Designing a minibinder for the multimerin-1 C1q domain

The target is the C1q domain of mouse multimerin-1. Its binding site consists mostly of loops, which present nonpolar side chains among polar and charged groups.

Target sequence: RYAPMVAFFVSHTHGMTAPGPILFNDLSVNYGASYNPRTGKFRIPYLGVYIFKYTIESFSAHISGFFVVDGVDKLRFESENADNEIHCDRVLTGDALFELNYGQEVWLRLVKGTIPIKYPPVTTFSGYLLYRT

Starting minibinder, 94 residues: GVTREELLEALQKALDSNTLEDWSEALQKTFIFTQPNEHKKDGKWNYKILRKIFDIVEDIKDNVMDLEESDDEKDKERYRKRIEELQEELKKYM

This is the structural model for those sequences.
Amino acid sequence: RYAPMVAFFVSHTHGMTAPGPILFNDLSVNYGASYNPRTGKFRIPYLGVYIFKYTIESFSAHISGFFVVDGVDKLRFESENADNEIHCDRVLTGDALFELNYGQEVWLRLVKGTIPIKYPPVTTFSGYLLYRT
Amino acid sequence: GVTREELLEALQKALDSNTLEDWSEALQKTFIFTQPNEHKKDGKWNYKILRKIFDIVEDIKDNVMDLEESDDEKDKERYRKRIEELQEELKKYM
């Protein structure tokens, strides 16, 4: 076998009320050891095409943030309740496909809203190397 | 955990200072107090009421943040008015 194993699947269980990097504290898969739970960042180990998926549970009426590559906001996630009378936790999902180079960093930034304390988790982040290029 | 008295102190402090730091602290304490183990000890505030308080405090925090980040005086006045409205609504539960 000559293809490197690069994959991660990480979860957020401890809750988050402040804006900033979403830290995923529960590591199920971290092949290639490229996800750092202390920074919330996945660091690209090989030039290639990568697929990512994220799921964000909201405790809040309004939640928003970004999928970030090298400090540049590439994709937005956002949801807002139109009706104050309804208190339903919502789940947002997104996916991304990017060609990325060695040393680039990918992470999720929360701007508004609260992620609940939840175990087993709903809020997850994952990705893997699809092709080297 | 967070007691009801600690939450009320944080809410009053945030109302007095109206800073992002104090509203963020109040929001965190409200979030903790909404957890099942905390609010079941307080017969005055049920979960439904606590979720309303949480939503109000979070909305205030967001408007204070937007006010601090804005450089448009028209938007700033809109945020200030919204903050005042939300503060009055919050006081109904205190």

At the start, binder Phe31 in helix 2 and Phe54 in helix 3 rest against target Phe59 and Thr114. Along helix 3, binder Arg51 pairs with target Asp89, Glu58 hydrogen-bonds to target Ser60 and Thr114, and Asp66 pairs with target Lys112. All structures and outcomes here are computational estimates, not measurements. Each mutant is compared with the parent sequence, meaning the best design so far, and every edit is in the binder.

1. What happens with Arg51Ser and Phe54Ile in helix 3? Prediction: the mutant ranks about level, and the parent sequence stays. Ser51 gives up the salt bridge but bonds to the backbone of target His87, while Ile54 keeps only target Phe59. The binder shifts, and new contacts from its Ser24 and Leu27 may compensate.

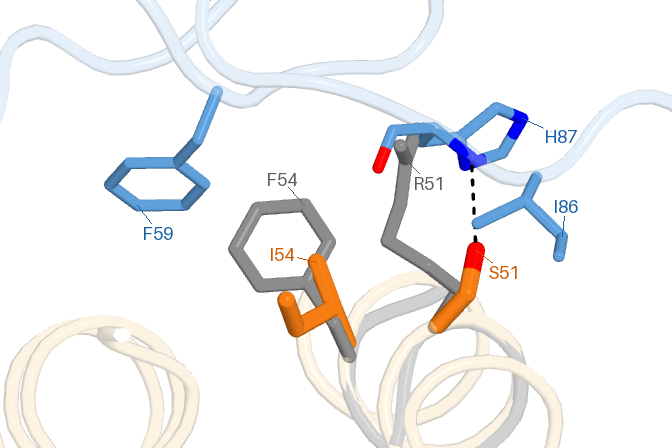
Arg51Ser and Phe54Ile by target Phe59, Ile86 and His87, with the old binder overlaid on the new pose (old side chains gray, new orange, target blue). Here and below, any dashes link polar atoms that lie close in one sampled model; some don't hold up in repeat predictions, and the text doesn't count them.

2. Does reversing a loop charge with Glu38Arg matter? Prediction: the edit is tolerated, with no clear gain, and is not kept. Neither side chain makes lasting contact with the target.

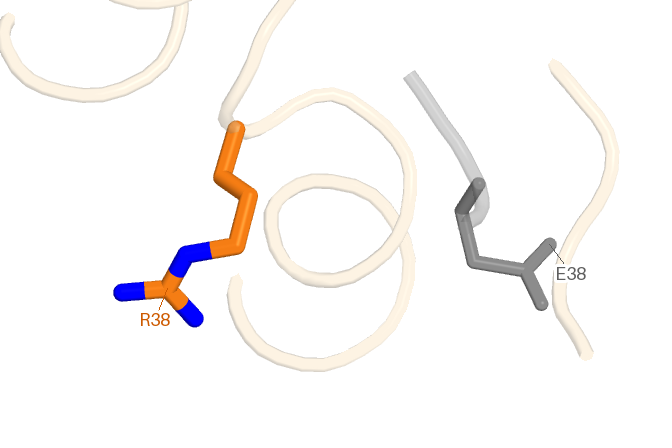
Glu38Arg, with the old binder overlaid on the new pose and no target residue nearby.

3. How does Asp55Gln in helix 3 fare? Prediction: it ranks far lower. Asp55 hydrogen-bonds to target His87, and the longer, neutral glutamine may fit poorly there. The mutant has no reliable pose to confirm this.

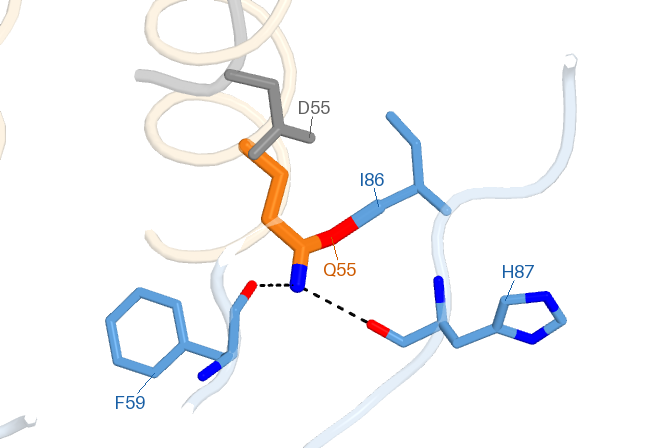
Asp55Gln with target Phe59, Ile86 and His87.

4. What about Phe31Asp with Phe54Tyr? Prediction: the pair is severely damaging, and the binder cannot be placed with confidence. Both original rings cover target Phe59 and Thr114. Burying a charge or a hydroxyl there could be costly, but the two effects cannot be separated.

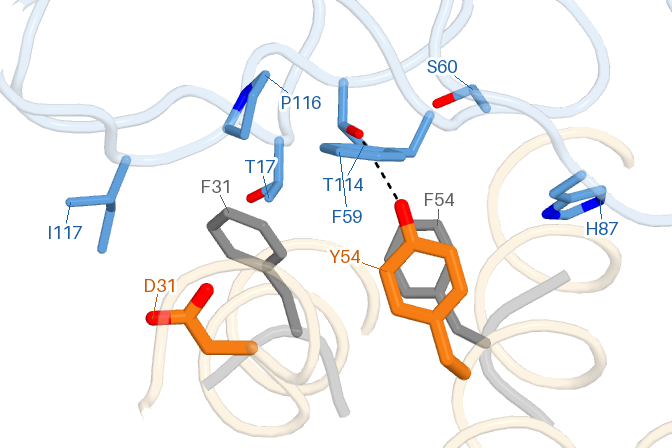
Phe31Asp and Phe54Tyr with target residues including Phe59, Thr114 and Ile117.

5. And Phe31Leu alone? Prediction: binding is stronger, and this becomes the parent sequence. Leucine loses target Pro116 but keeps Thr17, Phe59, Thr114 and Ile117. Binder Leu27 and Lys61 now reach target Thr17, so the smaller hydrophobic group may let the helices settle better. Binder Asp62 takes over from Asp66 in pairing with target Lys112.

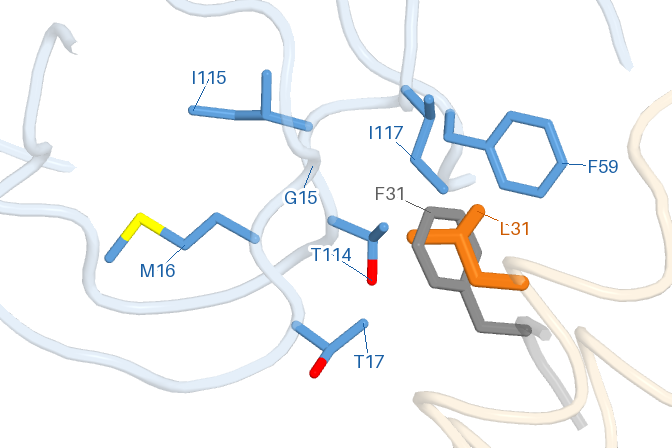
Phe31Leu with target residues including Thr17, Phe59, Thr114 and Ile117.

6. What do Arg51Trp and Asp62Trp do in helix 3? Prediction: they greatly destabilize the complex, leaving no trustworthy pose. Bulky, neutral rings cannot replace the salt bridges to target Asp89 and Lys112, which plausibly contributes.

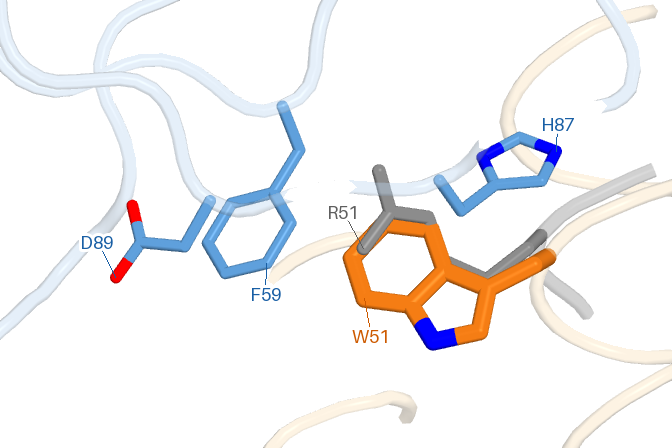
Arg51Trp with target Phe59, His87 and Asp89.

7. How do Arg51Asn and Phe54Trp compare? Prediction: the mutant is far inferior by the score, and its placement is uncertain. Both original residues lie against target Phe59. Since short Ser51 is tolerated alongside Ile54, crowding by tryptophan is a reasonable but unproven suspect.

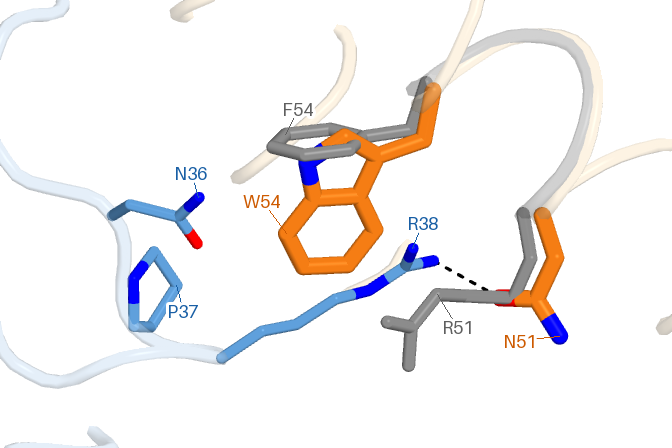
Arg51Asn and Phe54Trp by target Asn36, Pro37 and Arg38, with the old binder overlaid on the new pose.

8. What follows from Asp62Glu and Met65Phe, farther along helix 3? Prediction: binding is weaker. Glu62 preserves the salt bridge to target Lys112, but Phe65 loses methionine's contact with target Pro19. A flexible chain may suit that spot better than a rigid ring, though neither edit is tested alone.

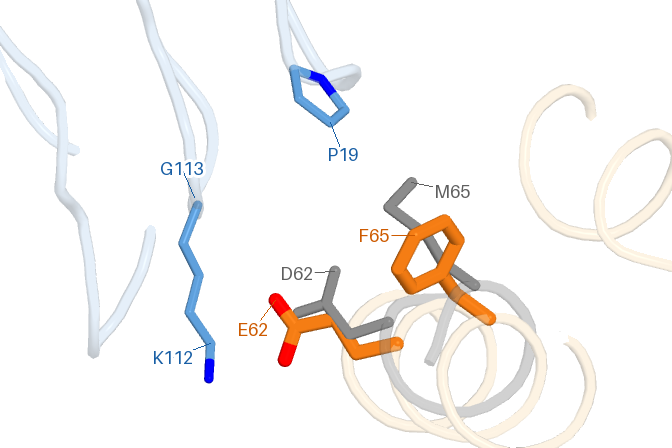
Asp62Glu and Met65Phe with target Pro19, Lys112 and Gly113.

9. What if His39Asp in a loop accompanies Lys61Arg in helix 3? Prediction: the pair is advantageous, and both edits carry forward. Position 39 stays off the target, and arginine retains lysine's hydrogen bond to the backbone of target Thr17. Binder Gln35 newly touches target Phe59 and Pro116 and bonds to the Ile117 backbone, so the benefit may be indirect.

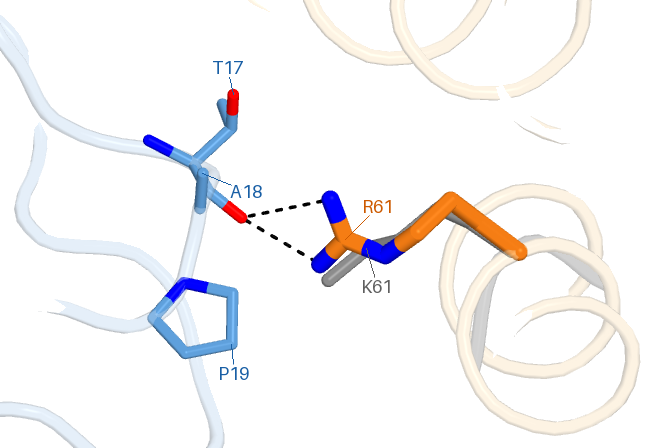
Lys61Arg with target Thr17, Ala18 and Pro19.

10. Where does Arg61Gln rank? Prediction: lower than the parent sequence. Glutamine still bonds to the backbone of target Thr17, but binder Thr34, Arg51 and Glu58 each lose a contact. Holding that bond with a shorter, neutral side chain may disturb the fit elsewhere.

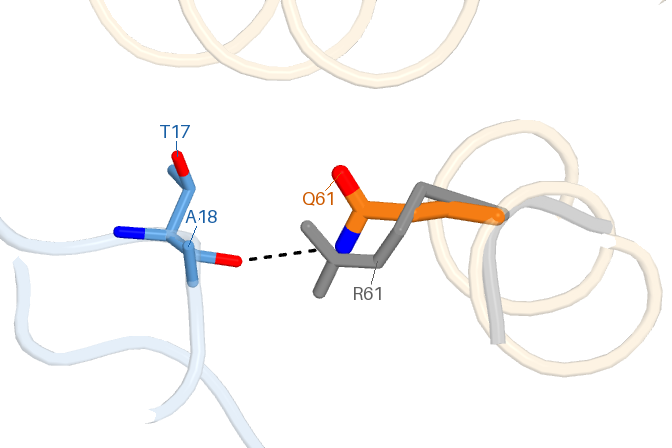
Arg61Gln with target Thr17 and Ala18.

11. What does Ile32Phe bring to helix 2? Prediction: binding is slightly weaker. The ring presses against target Ile117, which isoleucine only grazes, yet binder Thr34, Arg51 and Glu58 lose contacts. The local gain may not cover those losses.

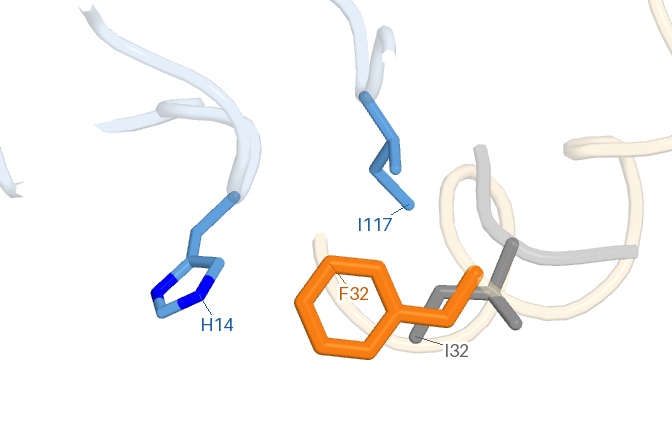
Ile32Phe with target His14 and Ile117.

12. How does Glu38Arg behave alongside Ile49Thr in helix 3? Prediction: the mutant is superior by the score and becomes the parent sequence. Position 49 has no persistent target contact before or after, and Arg38 approaches the like-charged target Lys118, so the contacts offer no explanation. Glu38Arg alone is neutral in an earlier background, which does not settle which edit matters here.

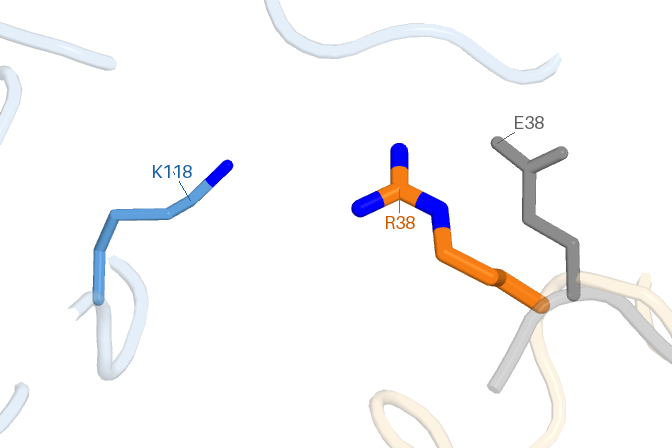
Glu38Arg with target Lys118.

13. Does Pro36Glu in helix 2 make a difference? Prediction: it stabilizes the complex and is kept. Neither residue steadily touches the target. Proline lacks the backbone hydrogen that helices use for bonding, so replacing it may steady the turn holding binder Gln35.

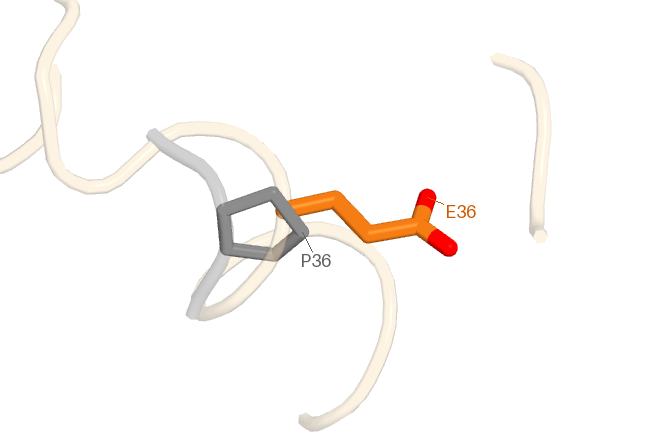
Pro36Glu, with no target residue nearby.

14. How does Arg51Lys compare? Prediction: the ranking is essentially unchanged, and arginine stays. Lysine loses target His87 but keeps the packing and backbone bond at Phe59 and the salt bridge to Asp89. Either long, positive side chain seems able to serve.

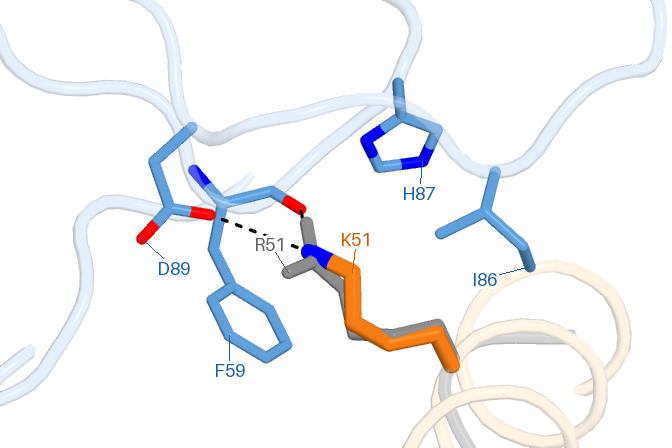
Arg51Lys with target Phe59, Ile86, His87 and Asp89.

15. What about Leu27Asn in helix 2 with Arg51Tyr? Prediction: binding is much weaker. Asn27 still touches target Thr17, and Tyr51 lies against target Phe59 and His87, but the Asp89 salt bridge and Phe59 backbone bond disappear. Packing alone may be a poor substitute, although the edit at 27 could share the blame.

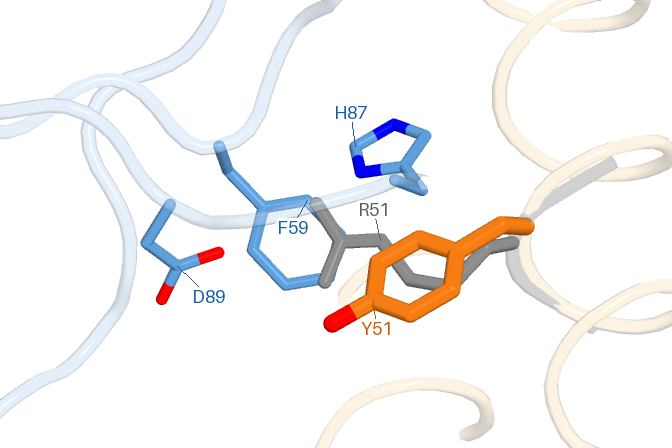
Arg51Tyr with target Phe59, His87 and Asp89.

16. What is the effect of Lys48Asn in helix 3? Prediction: it is tolerated, ranking about level, and is not adopted. Lysine only brushes target Glu85, so little seems lost when asparagine lets go. Binder Arg51 also trades its salt bridge for a hydrogen bond to target His87.

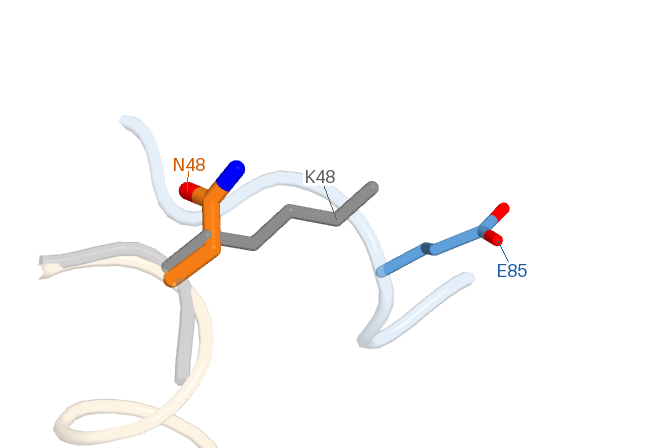
Lys48Asn with target Glu85.

17. And Tyr47Ile next door? Prediction: binding is about the same, and the parent sequence stands. Tyrosine makes only glancing contact with target Phe59 and isoleucine has no steady partner, suggesting a peripheral position.

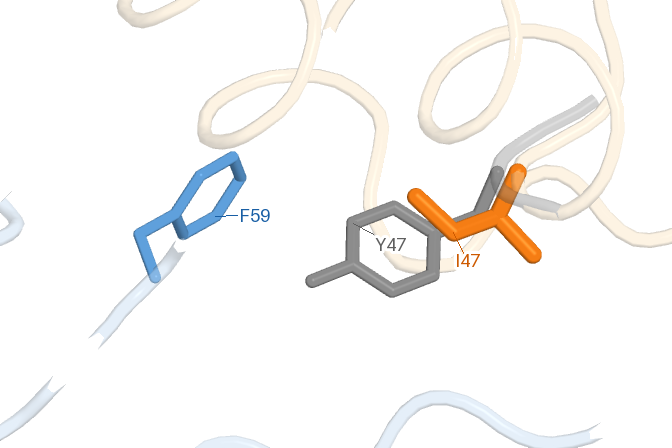
Tyr47Ile with target Phe59.

18. What comes of Leu27Gln with Asp55Ser? Prediction: the mutant ranks slightly lower. Gln27 keeps target Thr17 and adds a hydrogen bond to Thr114, while Ser55 loses faint contacts with target Ala61 and His87. Binder Arg61 also loses its backbone bond to target Thr17, perhaps offsetting the new bond.

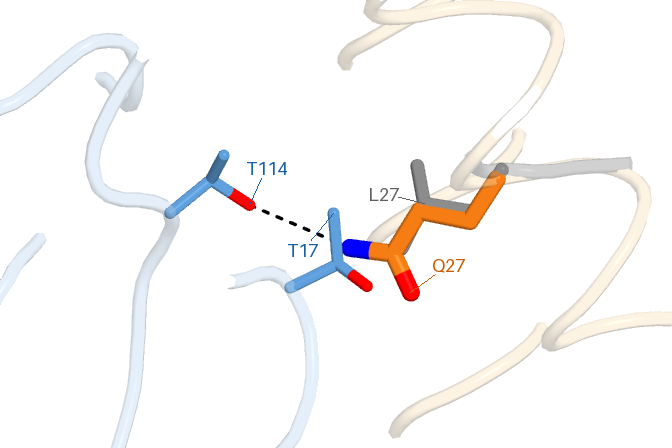
Leu27Gln with target Thr17 and Thr114.

19. How does Arg61Ser fare? Prediction: it destabilizes the complex and is not kept. The hydrogen bond to the backbone of target Thr17 disappears, probably because serine is too short to reach.

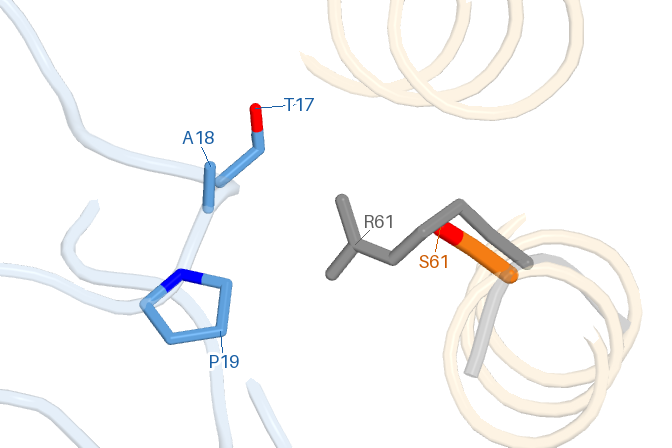
Arg61Ser with target Thr17, Ala18 and Pro19.

The best design is mutant 13, which carries Phe31Leu, Pro36Glu, Glu38Arg, His39Asp, Ile49Thr and Lys61Arg. It ranks far above the start, and its interface is predicted with confidence.

Final sequence: GVTREELLEALQKALDSNTLEDWSEALQKTLIFTQENRDKKDGKWNYKTLRKIFDIVEDIRDNVMDLEESDDEKDKERYRKRIEELQEELKKYM

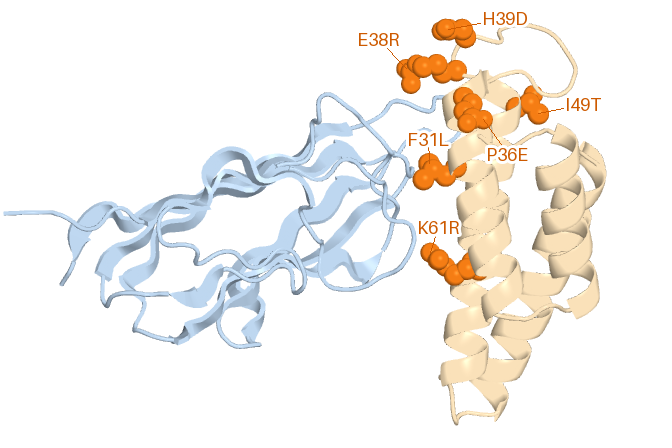
The final complex, with the target pale blue, the binder pale orange and side chains that differ from the start as orange spheres.

The predictions favor a binder that covers target Phe59 and Thr114 with moderately sized hydrophobic side chains, leucine at 31 and phenylalanine at 54. Binder Thr34 and Gln35 extend this patch, the latter toward target Pro116 and Ile117, while binder Leu27 and Met65 rest on target Thr17 and Pro19, respectively.

Around the patch, they favor polar side chains with enough reach. Arginine or lysine at 51 spans the target's Phe59 backbone and Asp89, and arginine at 61 bonds to the target's Thr17 backbone, outranking glutamine and serine. Binder Glu58 bonds to target Ser60 and Thr114, though no edit tests it, and binder Asp62 pairs with target Lys112. Positions off the interface also deserve attention, as Pro36Glu shows.

The predictions argue against glutamine at 55 and, mildly, phenylalanine at 32. On the weaker evidence of paired edits, they also discourage aspartate at 31, larger rings at 54, and aromatic residues at 51, 62 or 65. A new contact is best judged together with whatever the rest of the interface gives up.